# Nanobody substitutions against a bacterial ACT domain-containing protein

The target was an ACT domain-containing protein from bacteria.

Target sequence: MAIRTALTLRLENTLGALDRVCQALARENANIIGMSLEGTGVLLLVADNPVHVAGLLRNRDYIVEEREVLYVTVSNGPGGVSAAARLLSQAGVNIEYAFATAGSEQEMAALVVVVEDAQRAAAAAGM

Starting nanobody: QVQLQESGGGLVQAGGSLRLSCKASGITSSIFITTWYRQAPGKERELVALIWSSGIKGTVDSVKGRFTISRDNVQNTVYLEMNNLKPEDTAVYYCNAVLRRRSGEYWGQGTQVTVSS

All structures and binding outcomes here were computed, not measured.

## Trial 1: T28I+I56L+G104A

Binder I56 in CDR2 rested against target E65, G104 in CDR3 grazed target T40, and T28 in CDR1 had no lasting contact. Predicted binding was about the same, so the starting design remained the baseline. L56 kept the E65 contact, as might be expected of a similar aliphatic side chain, while I28 and A104 made no steady contacts.

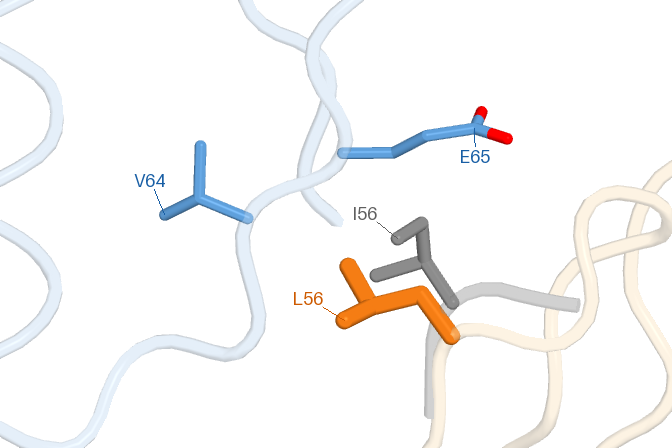
I56L beside target V64 and E65, with the old side chain gray, the new one orange and target residues blue. These views use one predicted model apiece and draw its polar contacts as dashes; the text follows the consensus of the predictions, so the two can differ.

## Trial 2: I56P+G58F+G104K

Binder I56 lay against target E65, while G58 and G104 brushed target I63 and T40, respectively. Predicted affinity fell sharply, and the baseline stayed. The variant could not be placed reliably on the target. Proline may have distorted CDR2, or the large side chains may not have fitted where glycines had been.

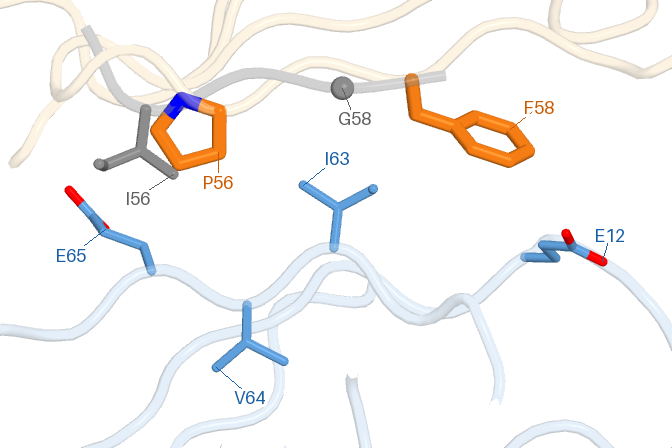
I56P+G58F with target E12, I63, V64 and E65.

## Trial 3: W52H

In CDR2, binder W52 covered target strand residues T8, L9 and E65. The variant was predicted to bind far more weakly and was dropped. No dependable complex emerged. Histidine is smaller and more polar than tryptophan, so this patch probably needed a broader, more hydrophobic ring.

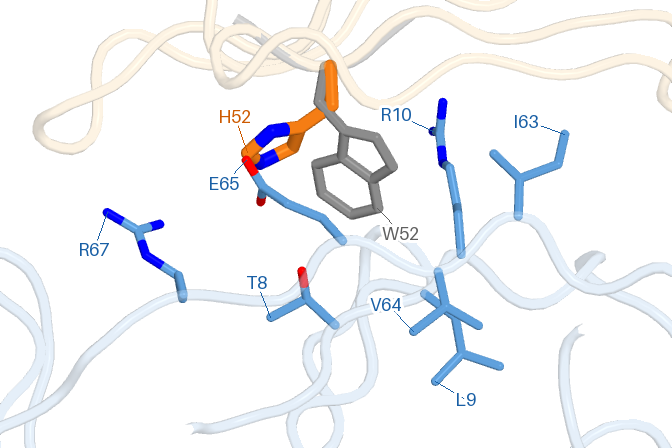
W52H laid onto the baseline pose, near target T8, L9, I63 and E65.

## Trial 4: V98W+E105D

In CDR3, binder V98 sat against target T40, and E105 formed a salt bridge with target R10. The pair was predicted to weaken binding greatly and was not kept. The binding geometry became uncertain. Tryptophan may have crowded T40, and the shorter aspartate may have struggled to reach R10.

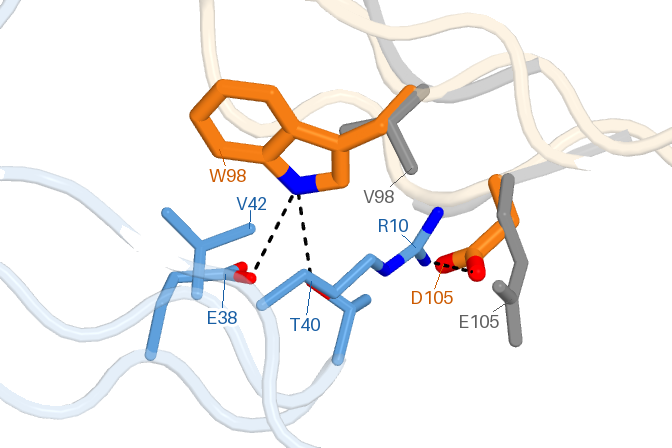
V98W+E105D with target R10, E38, T40 and V42.

## Trial 5: T59M+V98T

Binder T59 in CDR2 only skimmed target I63, while V98 contacted target T40. Predicted binding was much weaker, leaving the baseline in place. There was no reliable pose to inspect. Threonine resembles valine in shape, so added polarity at 98 was a possible cause, although T59M could also have been responsible.

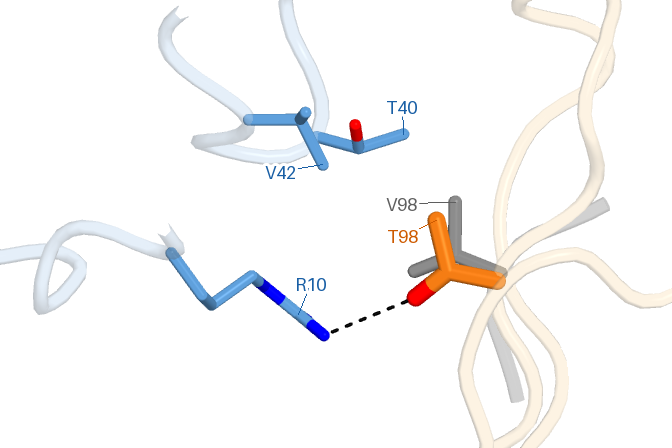
V98T with target R10, T40 and V42.

## Trial 6: W52G+L99M+R101S

Binder W52 lay across target T8, L9 and E65. In CDR3, R101 hydrogen-bonded to target N94, and L99 had no stable contact. The variant was expected to be a far weaker binder and was discarded. Its position on the target was unresolved. Losing the tryptophan ring was a likely cause, given the result for W52H alone.

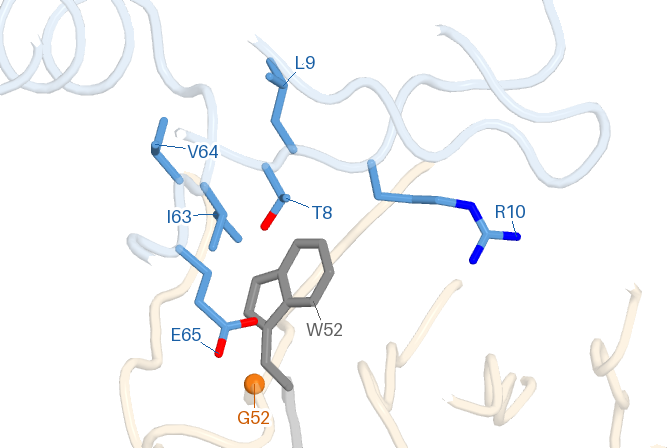
W52G with target T8, L9, I63 and E65.

## Trial 7: F32K+L50I+E105L

Binder F32 in CDR1 lightly touched target V42, E65 and R67, L50 in CDR2 met target I63, and E105 paired with target R10. Predicted affinity fell, and the baseline was retained.

K32 formed a salt bridge with target E38, I50 contacted target R10 and I63, and L105 leaned on target T40. Binder R100 gained a salt bridge with target E116, while framework L47 lost target E12. The new charge pairs may not have compensated for the one lost at R10.

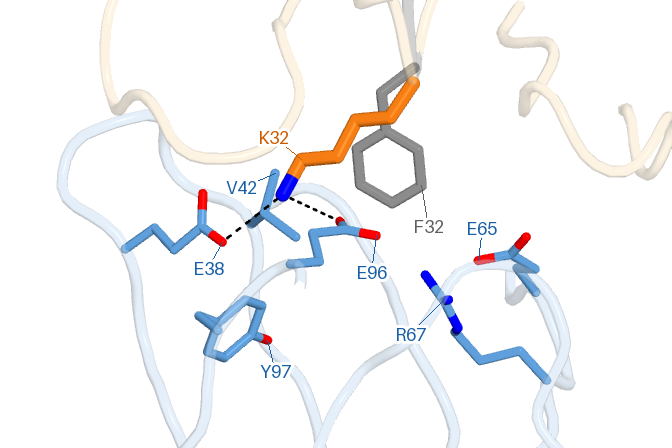
F32K with target E38, V42, E65 and R67.

## Trial 8: F32M+V98G+R100F

Binder F32 grazed target V42, E65 and R67, V98 rested on target T40, and R100 in CDR3 made a salt bridge with target E96. This combination was predicted to bind much more weakly and was set aside.

M32 met target V42 and F100 met target R67, but G98 held no steady contact, and binder R101 lost its bond to target N94. Binder I33 gained contact with target R10, and W52 hydrogen-bonded to the target I63 backbone. The losses along CDR3 plausibly outweighed these gains.

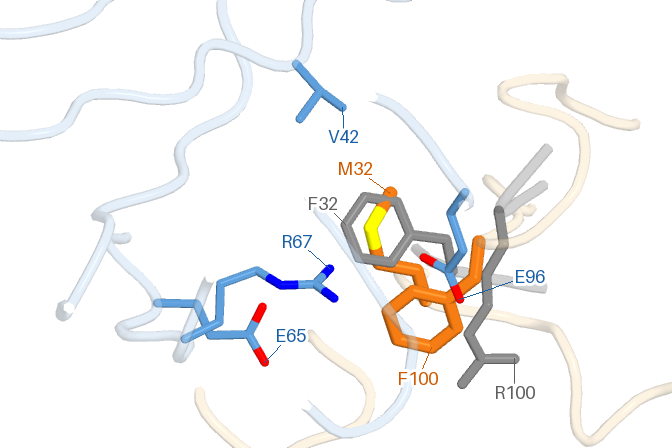
R100F+F32M with target V42, E65, R67 and E96.

## Trial 9: T35N+G58A

Binder T35 in CDR1 hydrogen-bonded to target R10, and G58 just reached target I63. Predicted binding was far weaker, so neither substitution was kept. No trustworthy arrangement was found. Asparagine may have upset the hydrogen-bond geometry, or position 58 may have needed glycine's backbone freedom.

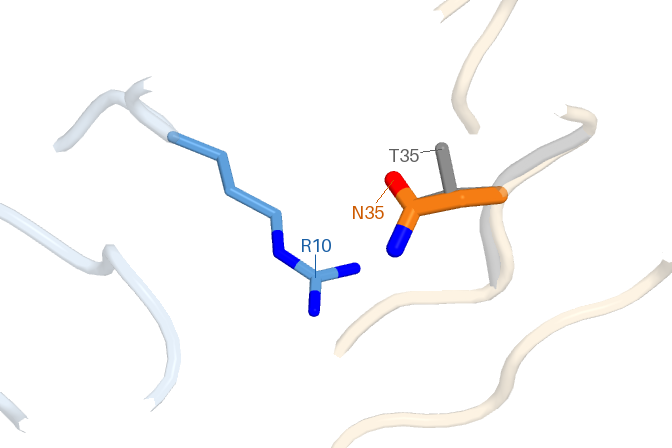
T35N laid onto the baseline pose, beside target R10.

## Trial 10: W52G+K57P+V98I

Binder W52 covered target T8, L9 and E65, K57 in CDR2 brushed target I63, and V98 touched target T40. Predicted affinity fell steeply, and the baseline stood. The complex could not be modelled with confidence. Removing the ring may have been enough, although proline's rigidity or isoleucine's extra bulk could have contributed.

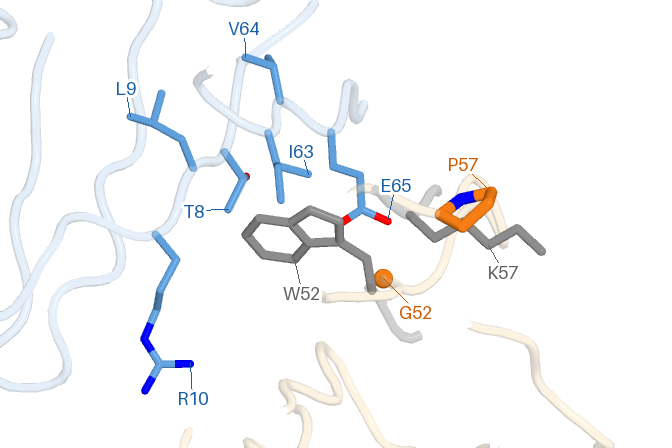
W52G+K57P with target T8, L9, I63 and E65.

## Trial 11: F32L

Binder F32 made only glancing contact with target V42, E65 and R67. The substitution was predicted to strengthen binding, and the variant became the baseline. L32 merely grazed target R67, but neighbouring binder I33 now rested on target R10. Leucine's own contacts did not explain the gain; its smaller size may have let CDR1 settle more favorably.

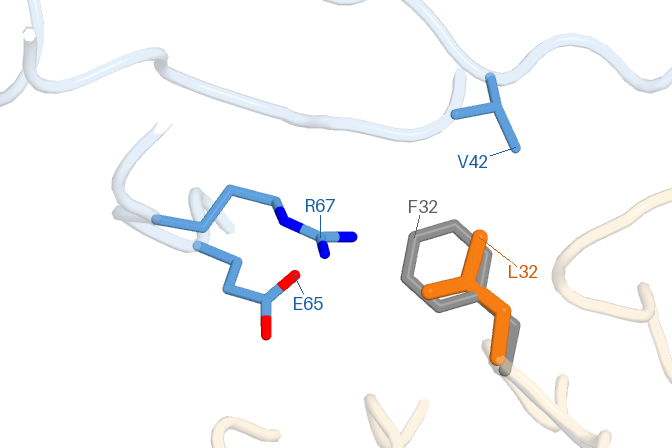
F32L with target V42, E65 and R67.

## Trial 12: W52L+R101N

Binder W52 spanned target T8, L9 and E65, while R101 hydrogen-bonded to target N94 and lay against target E96. The variant was expected to be a weaker binder than the F32L baseline and was dropped. L52 retained only the E65 contact, and N101 hardly reached E96. Both smaller side chains covered less of the target, so either could have caused the decline.

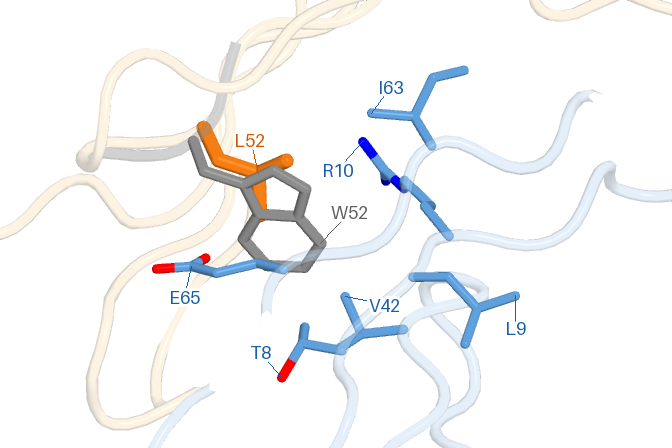
W52L with target T8, L9, I63 and E65.

## Trial 13: I33T+T35I+G58S

Binder I33 lay against target R10, T35 hydrogen-bonded to it, and G58 skimmed target I63. Together the substitutions were predicted to weaken binding severely, and none was carried forward.

T33 scarcely met R10, I35 touched it without a hydrogen bond, and S58 pressed against I63. Binder L32, W52 and S54 gained contacts with target V42, R10 and E65, respectively, and binder D61 no longer sat near the like-charged target D61. A poorer fit around R10 may have outweighed those gains, though losing glycine 58 could also have mattered.

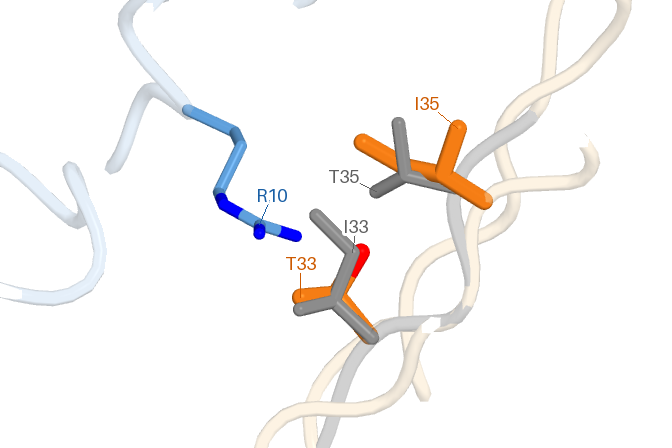
T35I+I33T beside target R10.

## Trial 14: S54R+G58S

Binder S54 in CDR2 hydrogen-bonded to target E65, and G58 lightly touched target I63. Predicted binding was much weaker, and the baseline held. No reliable pose resulted. Although arginine complements glutamate in charge, it may have been too long for this spot. G58S, shared with trial 13, was another suspect.

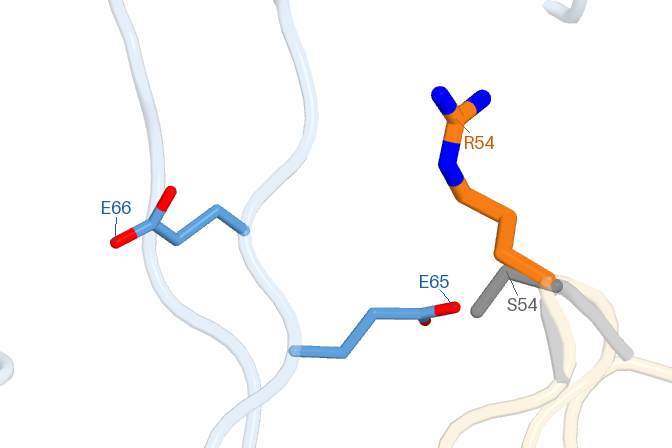
S54R with target E65 and E66.

## Trial 15: I56V+R100L+R102M

Binder I56 contacted target E65. R100 formed a salt bridge with target E96 but sat near the positive target R67, while R102, also in CDR3, paired with target E38. Predicted affinity rose, and all three substitutions joined the baseline.

L100 nestled against target E96, V114 and E116, and M102 against target E38, V42 and Y97. V56 only brushed target I63, V64 and E65. Binder S29 and S30 gained hydrogen bonds to target E96 and E116, respectively, and L32 reached target V42, although R101 lost its bond to target N94. Nonpolar side chains probably suited this partly hydrophobic surface and relieved repulsion from R67, but no substitution was tested alone.

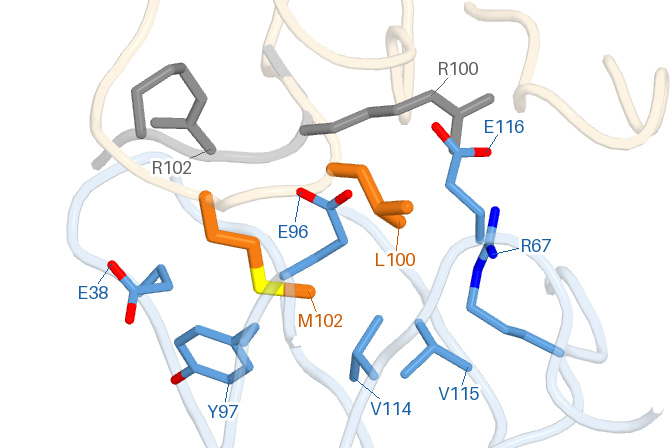
R100L+R102M with target E38, R67, E96, Y97, V114 and E116.

## Trial 16: K57N+G104A

Binder K57 and G104 had marginal contacts with target I63 and T40, respectively. The variant was predicted to bind more tightly and became the baseline.

N57 still only grazed I63, and A104 had no steady contact. Binder M102, however, gained a backbone hydrogen bond to target T40 and contacts with target L44 and V114, while leaving target E38. Binder L47 lost target E12. Alanine may have steadied the remodelled CDR3, but G104A had brought no evident benefit in trial 1, and K57N could have contributed.

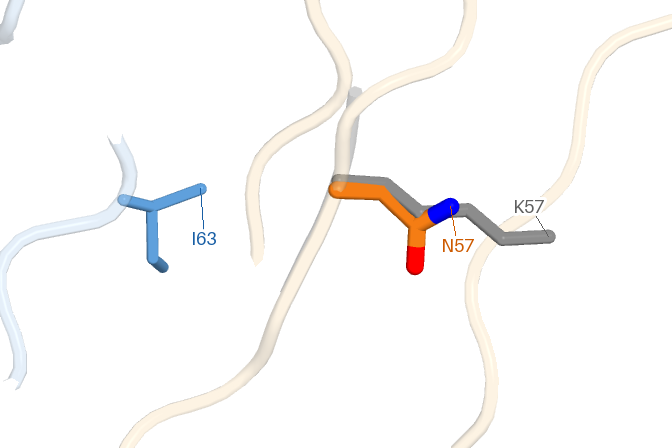
K57N beside target I63.

## Trial 17: S54W

Binder S54 sat against target E65 and made a backbone hydrogen bond with it. Predicted affinity fell sharply, so serine was retained. The variant had no dependable placement. Tryptophan was probably too bulky for this close approach, consistent with the earlier variant carrying arginine here.

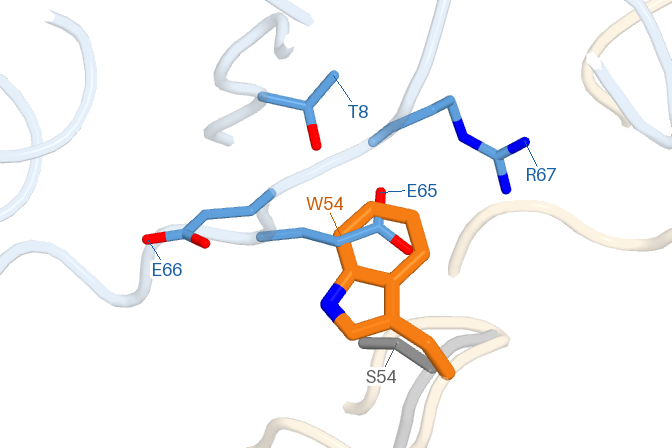
S54W laid onto the baseline pose, near target T8, E65, E66 and R67.

## Trial 18: W52F

Binder W52 covered target T8, L9 and E65 and hydrogen-bonded to the target I63 backbone. Predicted binding was essentially unchanged, and the baseline kept tryptophan. F52 lay against target T8, I63 and E65, while binder S53 and S54 lost their hydrogen bonds to E65. Set beside W52H, this suggested that a hydrophobic aromatic face mattered more than the ring's ability to hydrogen-bond.

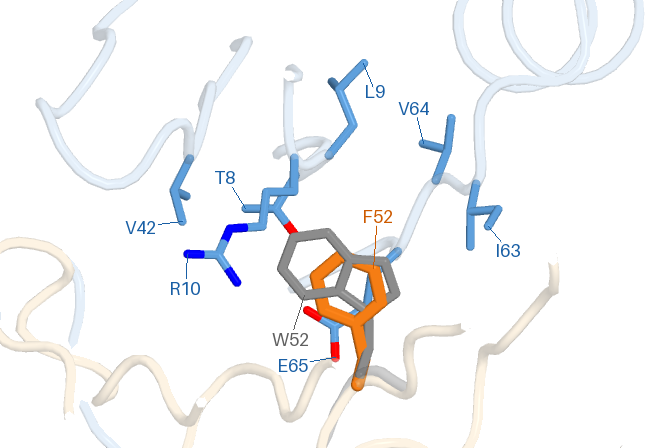
W52F with target T8, L9, I63 and E65.

## Final design: F32L+I56V+K57N+R100L+R102M+G104A

The best design was the baseline from trial 16. It was predicted to bind far more tightly than the starting nanobody, with a confidently modelled interface.

Final sequence: QVQLQESGGGLVQAGGSLRLSCKASGITSSILITTWYRQAPGKERELVALIWSSGVNGTVDSVKGRFTISRDNVQNTVYLEMNNLKPEDTAVYYCNAVLLRMSAEYWGQGTQVTVSS

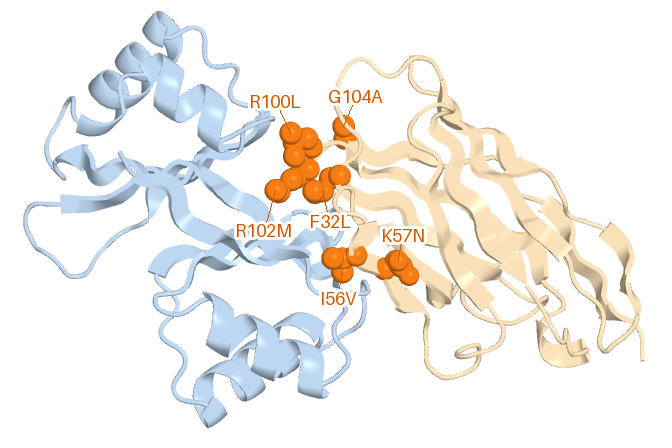
The whole final complex, with the target pale blue, the binder pale orange and side chains that differ from the start as orange spheres.

## What the predictions favored

Around target R10, the predictions favored binder T35 and N96 as hydrogen-bond partners, E105 for a salt bridge and I33 for nonpolar contact. Along target T8, L9 and I63 to R67, they favored tryptophan or phenylalanine at binder position 52, supported by L50 and the small, polar S53 and S54.

In CDR3, hydrophobic L100 and M102 were favored as a pair over arginines, reaching target V42, L44, Y97 and V114 despite the acidic residues nearby. Binder V98 stayed against target T40, and leucine was preferred to phenylalanine at binder position 32, beside target V42.

The clearest things to avoid in the binder were histidine at 52 and tryptophan at 54, each predicted to weaken binding greatly on its own. Every variant that replaced T35, G58, V98 or E105, or removed the ring at 52, also had weaker predicted binding. Those substitutions always came with others, so the predictions favored keeping these residues without establishing each one's share.